# Reading an antibody interface with a SnoaL-like protein

Our target is a SnoaL-like domain-containing protein from Actinomycetes.

Target sequence: MNEDHPAVRAGRASQAAASGHDKEAWLDLFAEDGVVEDPVGPSGFDPEGKGHHGREEIAAFYDKTIGVAESLEFRFGDGFACGNEVAFTGLIRTSIGGHIIDAEGVFTYKVDDAGKIVALRAFWEVDRAMATARPA

Starting antibody Fv, numbered sequentially along each chain: VH: QVQLVQSGAEVKKPGSSVKVSCKASGYTSTSYLSSWVRQAPGQGLEYLGYIFNVNGVTNYNDKFKGRVTITADKSTSTAYMELSSLRSEDTAVYYCARFDIADFFDSENVWGQGTMVTVSS VL: DVVMTQSPLSLPVTLGQPASISCRSSQSLVSSNGNSSLYWFQQRPGQSPRRLIYKASKRVSGVPDRFSGSGSGTDFTLKISRVEAEDVGVYYCMQALKANYTFGQGTKLEIK

Here is the predicted structure of the unmutated complex.
Amino acid sequence: MNEDHPAVRAGRASQAAASGHDKEAWLDLFAEDGVVEDPVGPSGFDPEGKGHHGREEIAAFYDKTIGVAESLEFRFGDGFACGNEVAFTGLIRTSIGGHIIDAEGVFTYKVDDAGKIVALRAFWEVDRAMATARPA
Amino acid sequence: QVQLVQSGAEVKKPGSSVKVSCKASGYTSTSYLSSWVRQAPGQGLEYLGYIFNVNGVTNYNDKFKGRVTITADKSTSTAYMELSSLRSEDTAVYYCARFDIADFFDSENVWGQGTMVTVSS
Amino acid sequence: DVVMTQSPLSLPVTLGQPASISCRSSQSLVSSNGNSSLYWFQQRPGQSPRRLIYKASKRVSGVPDRFSGSGSGTDFTLKISRVEAEDVGVYYCMQALKANYTFGQGTKLEIK
Repeated sequence: MNEDHPAVRAGRASQAAASGHDKEAWLDLFAEDGVVEDPVGPSGFDPEGKGHHGREEIAAFYDKTIGVAESLEFRFGDGFACGNEVAFTGLIRTSIGGHIIDAEGVFTYKVDDAGKIVALRAFWEVDRAMATARPA
Repeated sequence: QVQLVQSGAEVKKPGSSVKVSCKASGYTSTSYLSSWVRQAPGQGLEYLGYIFNVNGVTNYNDKFKGRVTITADKSTSTAYMELSSLRSEDTAVYYCARFDIADFFDSENVWGQGTMVTVSS
Repeated sequence: DVVMTQSPLSLPVTLGQPASISCRSSQSLVSSNGNSSLYWFQQRPGQSPRRLIYKASKRVSGVPDRFSGSGSGTDFTLKISRVEAEDVGVYYCMQALKANYTFGQGTKLEIK
């Protein structure tokens, strides 16, 4: 995997900022018109499945998810970089409410020419993740 | 608007067991801890444990030394708490409650009406 | 186990005046996100408990804004800016950092 690829660098920076609970650093990685879909499609996180568009909605998503997590650990393997995009496979291990939850799936990042994230799309199944919940 | 309705009051002898039911009506969330809390007369709240509805994982307060068993029946939306080897100090109101693991939203925290369990000879 | 200690245990308050309840934990409740896993519950006479505050300072929807929570780490406070008759009851703090959740002893609030 090319660690210097712009989308790979953006993905790794997003993962580091999220696990470090650095909200401003995380938000600054996104293009002004960026979108987050996490998980993709309709869910309790996004009832209509339209994504979180722009800084205000992405910040609200952060507050309800990353900001609530007691810890986040990204257990990703190599990324598959194509054009201005990358796909990672693996899981995000979240500690919350004294419990561990593993969200296994595919996590993609698309960047613009400045290396800013224009789309973060996470493919994971809520029911499958919640089935992994156990005391920490 | 979820409601939790518990089974009726019980009078038990020392050394016996009690099984309290907690039936949910209404619907808001599919992922929750079916928790049990008790309150002895004039005393504070004491957490007993839970069963996680999605995967059946349980966690119990060690104070009860294996005397508590919590189960659930998804088909009837009912949770159960069984306390064995009853003692007079187990006399209390037993509450079921739903706690959200993740607190991802301003999540549901709903309590049943309580079940008085009296242990006396 | 995490021990939760409340003070005072009894709190007579004049109607319309502020009230303040303290809660201390035997260990820090702060997680890596900077939040404290501390909750406040109200139990009115003859009723089941209800949650007022989560994550030390966040008010549950429908809870009046006269209720506020503050503190971090090991020391926490619940404040009622102007006590109303309906606020009579027992208030409990609870930690949720460890899955074996534990409550404080309770603070009985009464109108004098």

All the structures and binding effects we discuss are predicted by computation, and none has been measured.

## CDR-L1 and the target loop around A69

We begin with VL N33→W. The asparagine rests against the target's H21 and A69, and hydrogen-bonds to the backbone of G67, V68 and A69. This variant ranks worse, so the starting design remains the current lead. Tryptophan spreads over a wider patch of the target and bonds to the backbone of S19, but the asparagine's hydrogen bonds disappear, as does a backbone pairing between VL S32 and target E70. The bulky ring probably disturbs a close polar fit.

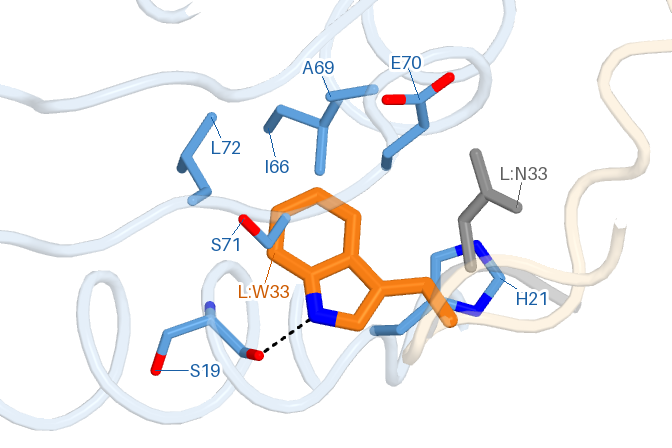
VL N33→W, with the old side chain in gray, the new one in orange, and target residues including S19, H21 and E70 in blue. Throughout, dashed lines are the polar contacts of just the one model drawn; the discussion ignores those that don't recur across predictions.

Now take VL N33→D, which puts a charge on the side chain facing that same backbone. It ranks far worse. The computation yields no reliable pose, so we have no new contacts to inspect. Aspartate has no side-chain hydrogen to donate, and its charge may sit poorly near backbone carbonyls and target E70.

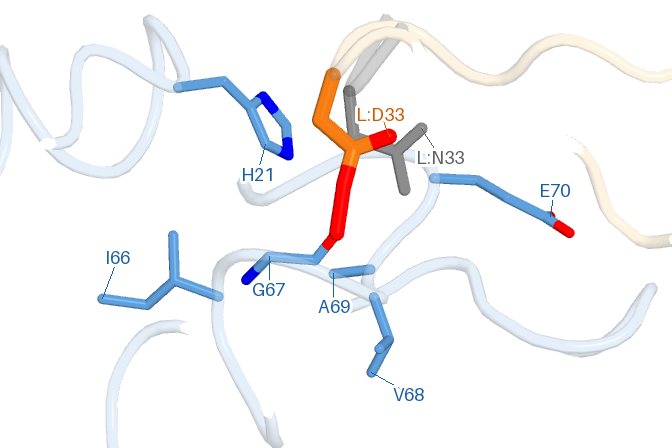
VL N33→D, shown with target H21 and the stretch from I66 to E70.

## The M130 helix and the surface around E70

Next comes a pair, VH S31→Y/VL A96→T. The serine only grazes target M130, and the alanine lies at the fringe of target E70, G97 and G98. The pair ranks better and becomes the current lead. Tyrosine lies against target V126 and M130 and hydrogen-bonds to D127, while threonine stays as peripheral as alanine. A ring covering nonpolar helix surface is a plausible explanation, though we cannot separate the two mutations.

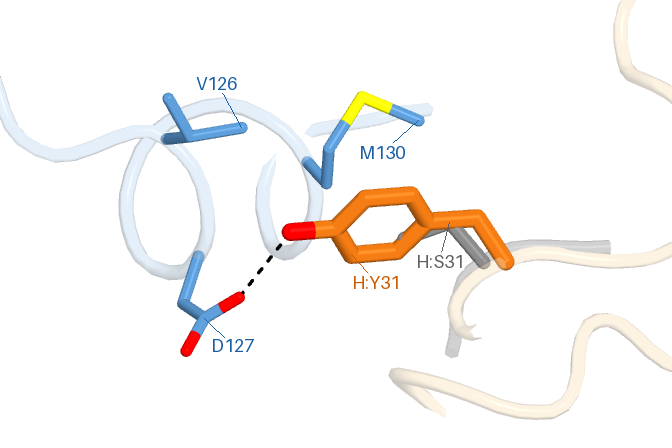
VH S31→Y beside target V126, D127 and M130.

What about VL S32→G? In the current lead, this serine hydrogen-bonds to target H21 and the backbone of E70. The ranking hardly moves, and we keep serine. Glycine reaches both partners through its own backbone, which may make up for the missing hydroxyl.

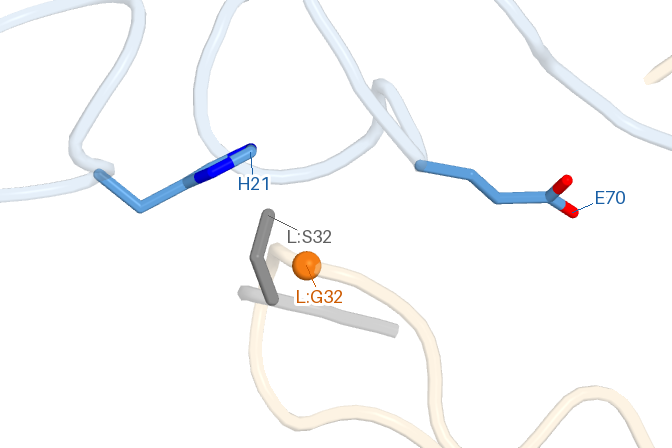
VL S32→G with target H21 and E70.

VH V54→I enlarges a side chain that touches target A131. It ranks about the same, so valine stays. Isoleucine meets target M130 instead, apparently trading one small nonpolar contact for another.

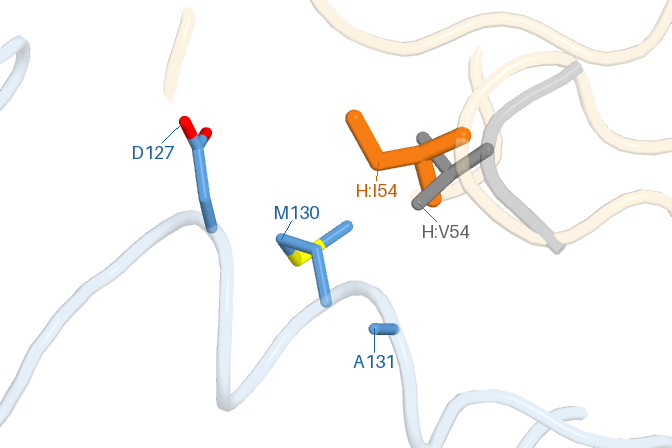
VH V54→I near target D127, M130 and A131.

## The VH loops at F45 and H99

VH F105→G removes a ring that leans on target F45. The computed effect is neutral, and the current lead stands. Glycine makes no lasting contact with the target, which suggests that this aromatic pairing contributes little.

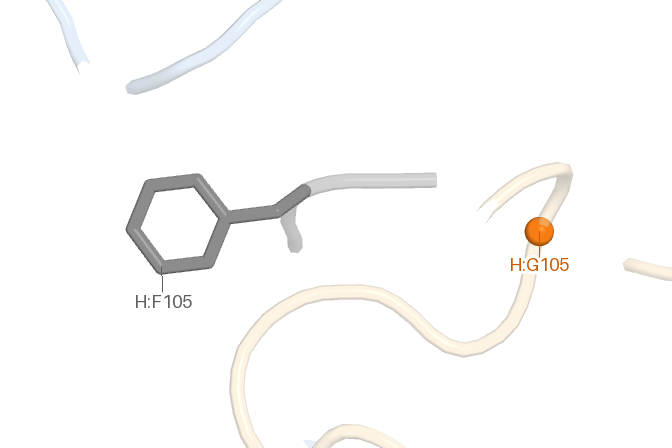
VH F105→G, with the old binder overlaid on the new pose and no target residue near enough to draw.

With VH Y50→F, we take the hydroxyl off a tyrosine that both touches target H99 and hydrogen-bonds to it. This is computed to be unfavorable. Phenylalanine keeps the ring contact, so the lost hydrogen bond is the likely cost.

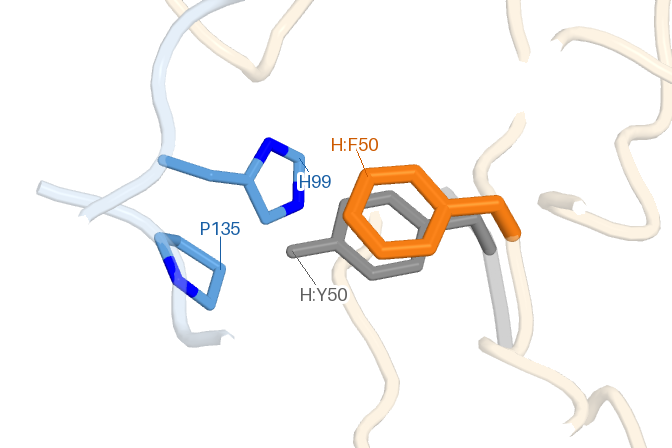
VH Y50→F with target H99 and P135.

## The D127 and H21 patches and their neighbors

Consider VH Y31→D/VL A99→T. The tyrosine engages target V126, D127 and M130, and the alanine touches target P135. This variant ranks far worse. Aspartate holds no stable contact, and threonine shifts to target G98. VH N59 also loses target P135, and VL S32 loses its bond to target H21. Uncovering the helix and placing an acid near D127 could both hurt, but the VL mutation may share the blame.

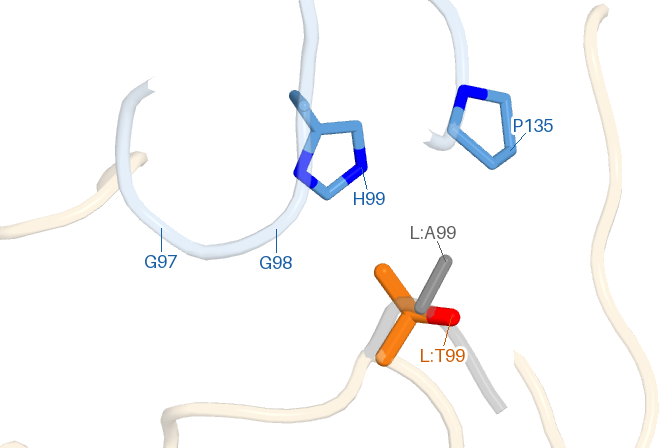
VL A99→T among target G97, G98, H99 and P135.

VH Y31→R/VL N33→W replaces that same tyrosine, along with the asparagine that now touches target H21 and bonds to the backbone of G67 and A69. The combination is computed to be strongly unfavorable. Arginine retains the V126 and M130 contacts and forms a salt bridge with D127. Tryptophan, however, gives up the backbone bonds, and VL S32 loses its bond to H21. Since tryptophan ranks worse alone, it probably contributes here, while arginine's own effect remains unknown.

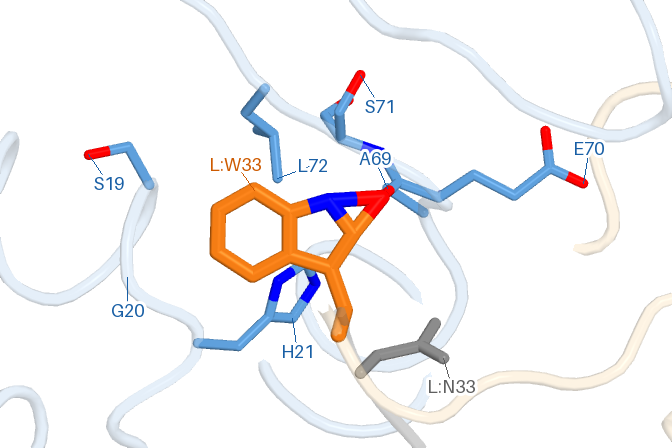
VL N33→W with target S19 to H21 and A69 to L72.

In VH F105→M/VL N33→H, we change the ring beside target F45 and, once more, the asparagine by target H21, G67 and A69. The result is roughly a tie, and neither mutation is carried forward. Methionine has no steady partner. Histidine loses the backbone bonds but hydrogen-bonds to H21 and touches target E70 and S71. Perhaps a polar side chain of moderate size can find compensating interactions here.

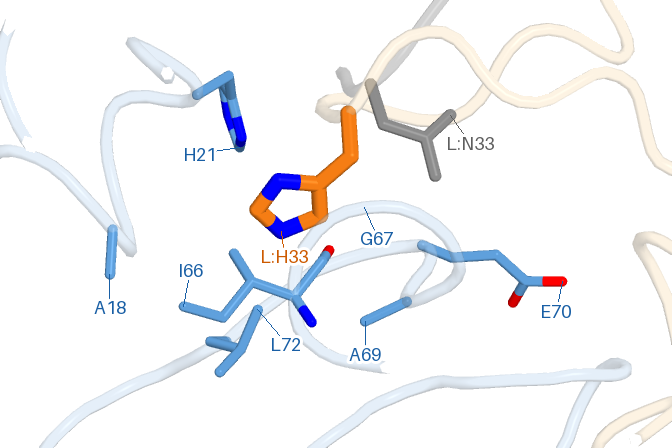
VL N33→H amid target residues including H21, G67, A69 and E70.

## The VH aromatics facing H99 and I96

We return to the tyrosine that bonds to target H99, this time with VH Y50→L. It ranks far worse. Leucine still touches H99 but cannot hydrogen-bond to it, and VH I101 loses its contact with that histidine too. Taken with the phenylalanine variant, this suggests that both the hydroxyl and the ring matter.

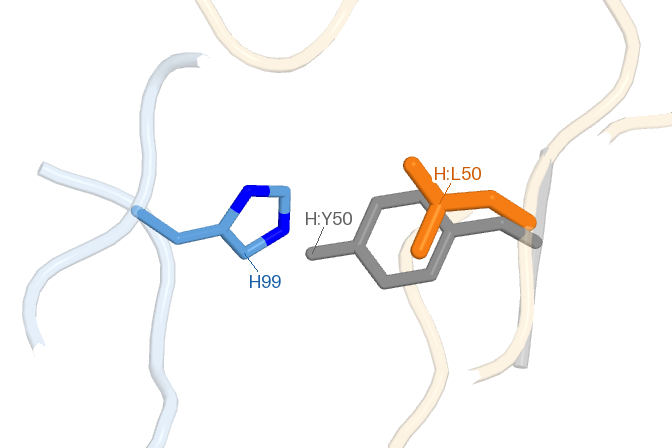
VH Y50→L at target H99, with the old binder overlaid on the new pose.

VH F104→Y adds a hydroxyl to a ring sitting against target F45, V68 and I96. We see essentially no change in rank, and phenylalanine stays. Tyrosine touches the same nonpolar residues, and its hydroxyl seems to find no partner.

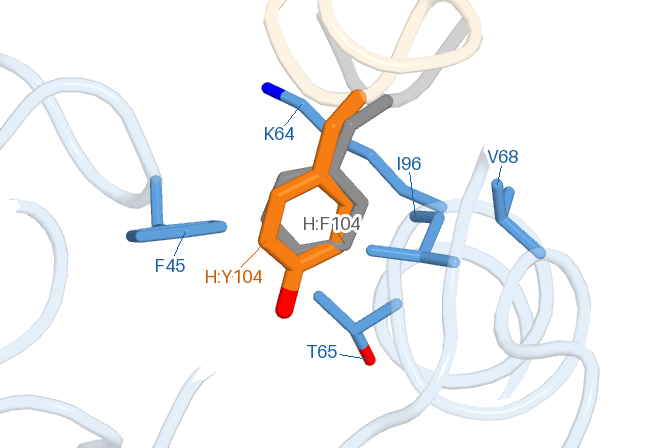
VH F104→Y with target residues including F45, V68 and I96.

## Around E70 and the G97–H99 loop

Now we try VL S32→A/N35→G. The serine bonds to target H21 and E70, while the asparagine only skims target G67. The pair ranks level with the current lead and is not kept. Alanine just brushes H21, and glycine has no persistent contact. The contacts do not explain why losing the serine's bonds costs so little.

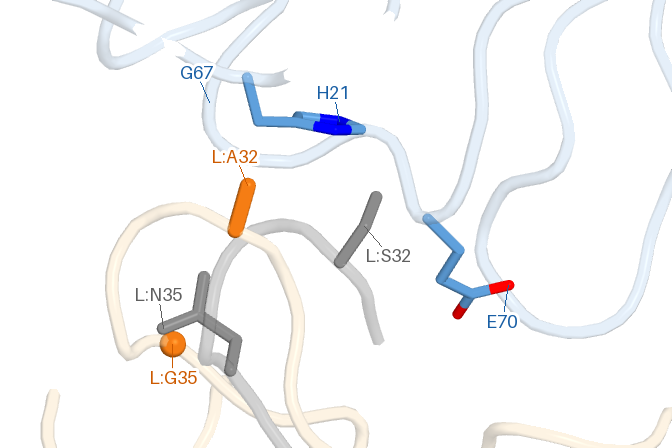
VL S32→A/N35→G near target H21, G67 and E70.

Next door, VL S31→A alters a serine lying against target E70. This is computed to be neutral, and serine remains. Alanine preserves the contact, so the hydroxyl appears dispensable.

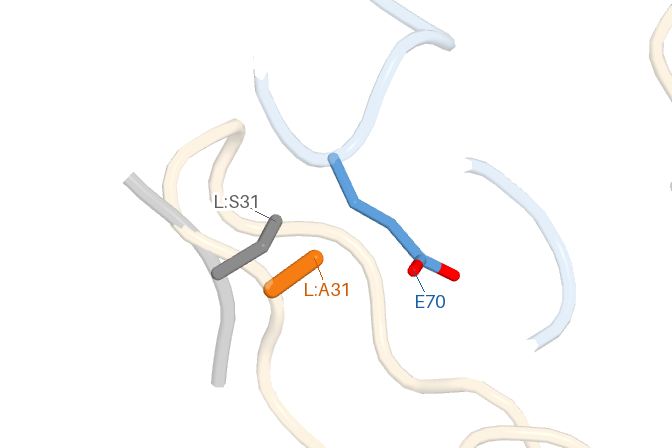
VL S31→A beside target E70.

VH L33→T/VL T96→N changes a leucine in marginal contact with target H99 and a threonine at the edge of target E70, G97 and G98. Together they rank worse. VH T33 has no stable contact, while VL N96 gains a backbone-to-backbone hydrogen bond with G98. Less nonpolar cover near H99 might outweigh that bond, but either mutation could be responsible.

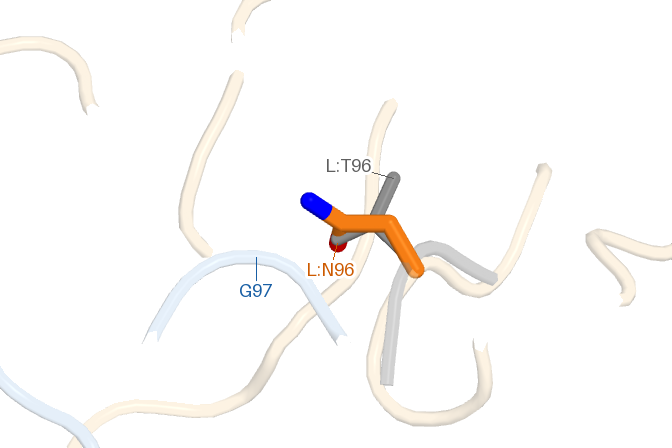
VL T96→N beside target G97.

## CDR-H3 and CDR-L1

VH A102→L lengthens a side chain that touches target I96. The mutation is computed to be favorable, and this variant becomes the current lead. Leucine now meets target M130, which VH Y31 and VH F52 also contact. It probably helps enclose the methionine in a hydrophobic cluster.

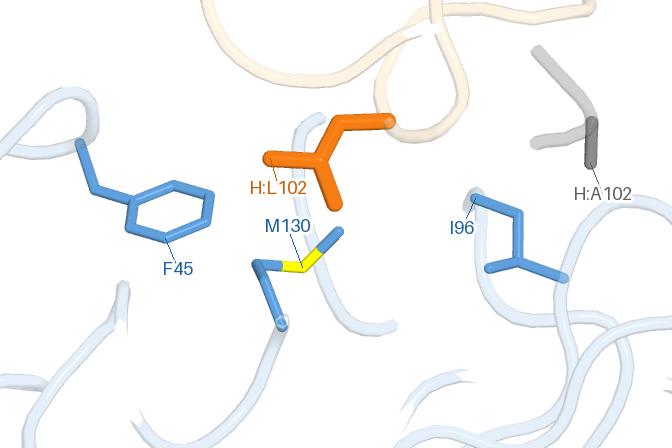
VH A102→L with target F45, I96 and M130, the old binder overlaid on the new pose.

On that background, VL S31→V replaces the serine next to target E70 with a branched, nonpolar residue. It ranks about the same and is not adopted. Valine maintains the E70 contact, VH Y31 settles against target D127, and VL S32 loses a bond to target H21. As with alanine, a small side chain seems sufficient whatever its polarity.

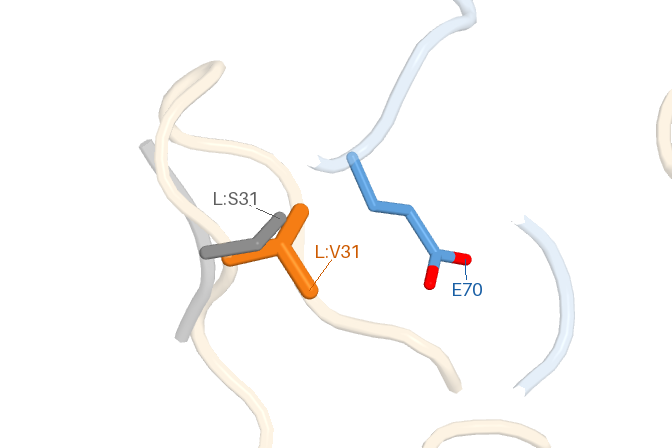
VL S31→V next to target E70.

## The whole interface

The best design overall carries VH S31→Y/VH A102→L/VL A96→T. It ranks far better than the start, and its interface is predicted with confidence.

Final sequence: VH: QVQLVQSGAEVKKPGSSVKVSCKASGYTSTYYLSSWVRQAPGQGLEYLGYIFNVNGVTNYNDKFKGRVTITADKSTSTAYMELSSLRSEDTAVYYCARFDILDFFDSENVWGQGTMVTVSS VL: DVVMTQSPLSLPVTLGQPASISCRSSQSLVSSNGNSSLYWFQQRPGQSPRRLIYKASKRVSGVPDRFSGSGSGTDFTLKISRVEAEDVGVYYCMQTLKANYTFGQGTKLEIK

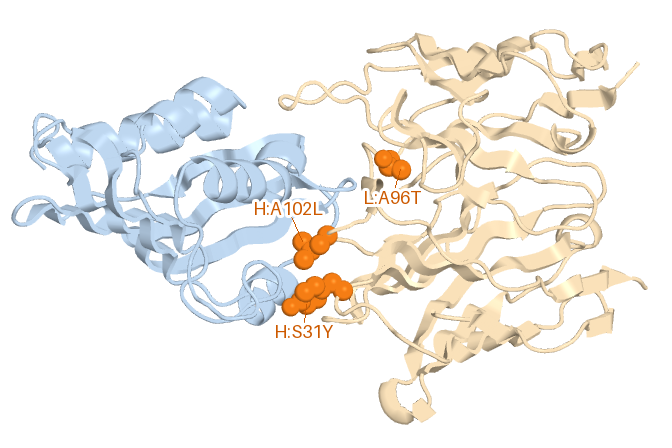
The final complex, with the target in pale blue, the binder in pale orange, and side chains that differ from the start as orange spheres.

So what does this target want from a binder? The predictions favor nonpolar cover around target M130, with leucine at VH 102 joining VH F52 and VH Y31. That tyrosine also bonds to target D127, although our evidence for it comes only from paired mutations. At target H99, they favor tyrosine at VH 50, which supplies both a ring and a hydrogen bond.

Along the target backbone from G67 to A69, they favor a compact, neutral hydrogen-bonding residue at VL 33: asparagine, with histidine apparently tolerated. VH N55 and VL Y101 also bond to target backbone in the model, though no variant tests them. VL 31 and 32 and VH 54, 104 and 105 accept the substitutions tried with little predicted effect.

The predictions argue against aspartate or tryptophan at VL 33, against removing the hydroxyl or ring at VH 50, and, less certainly, against an acid at VH 31. Overall, they favor preserving the polar fit at target H99 and G67 to A69 while building hydrophobic contact around M130.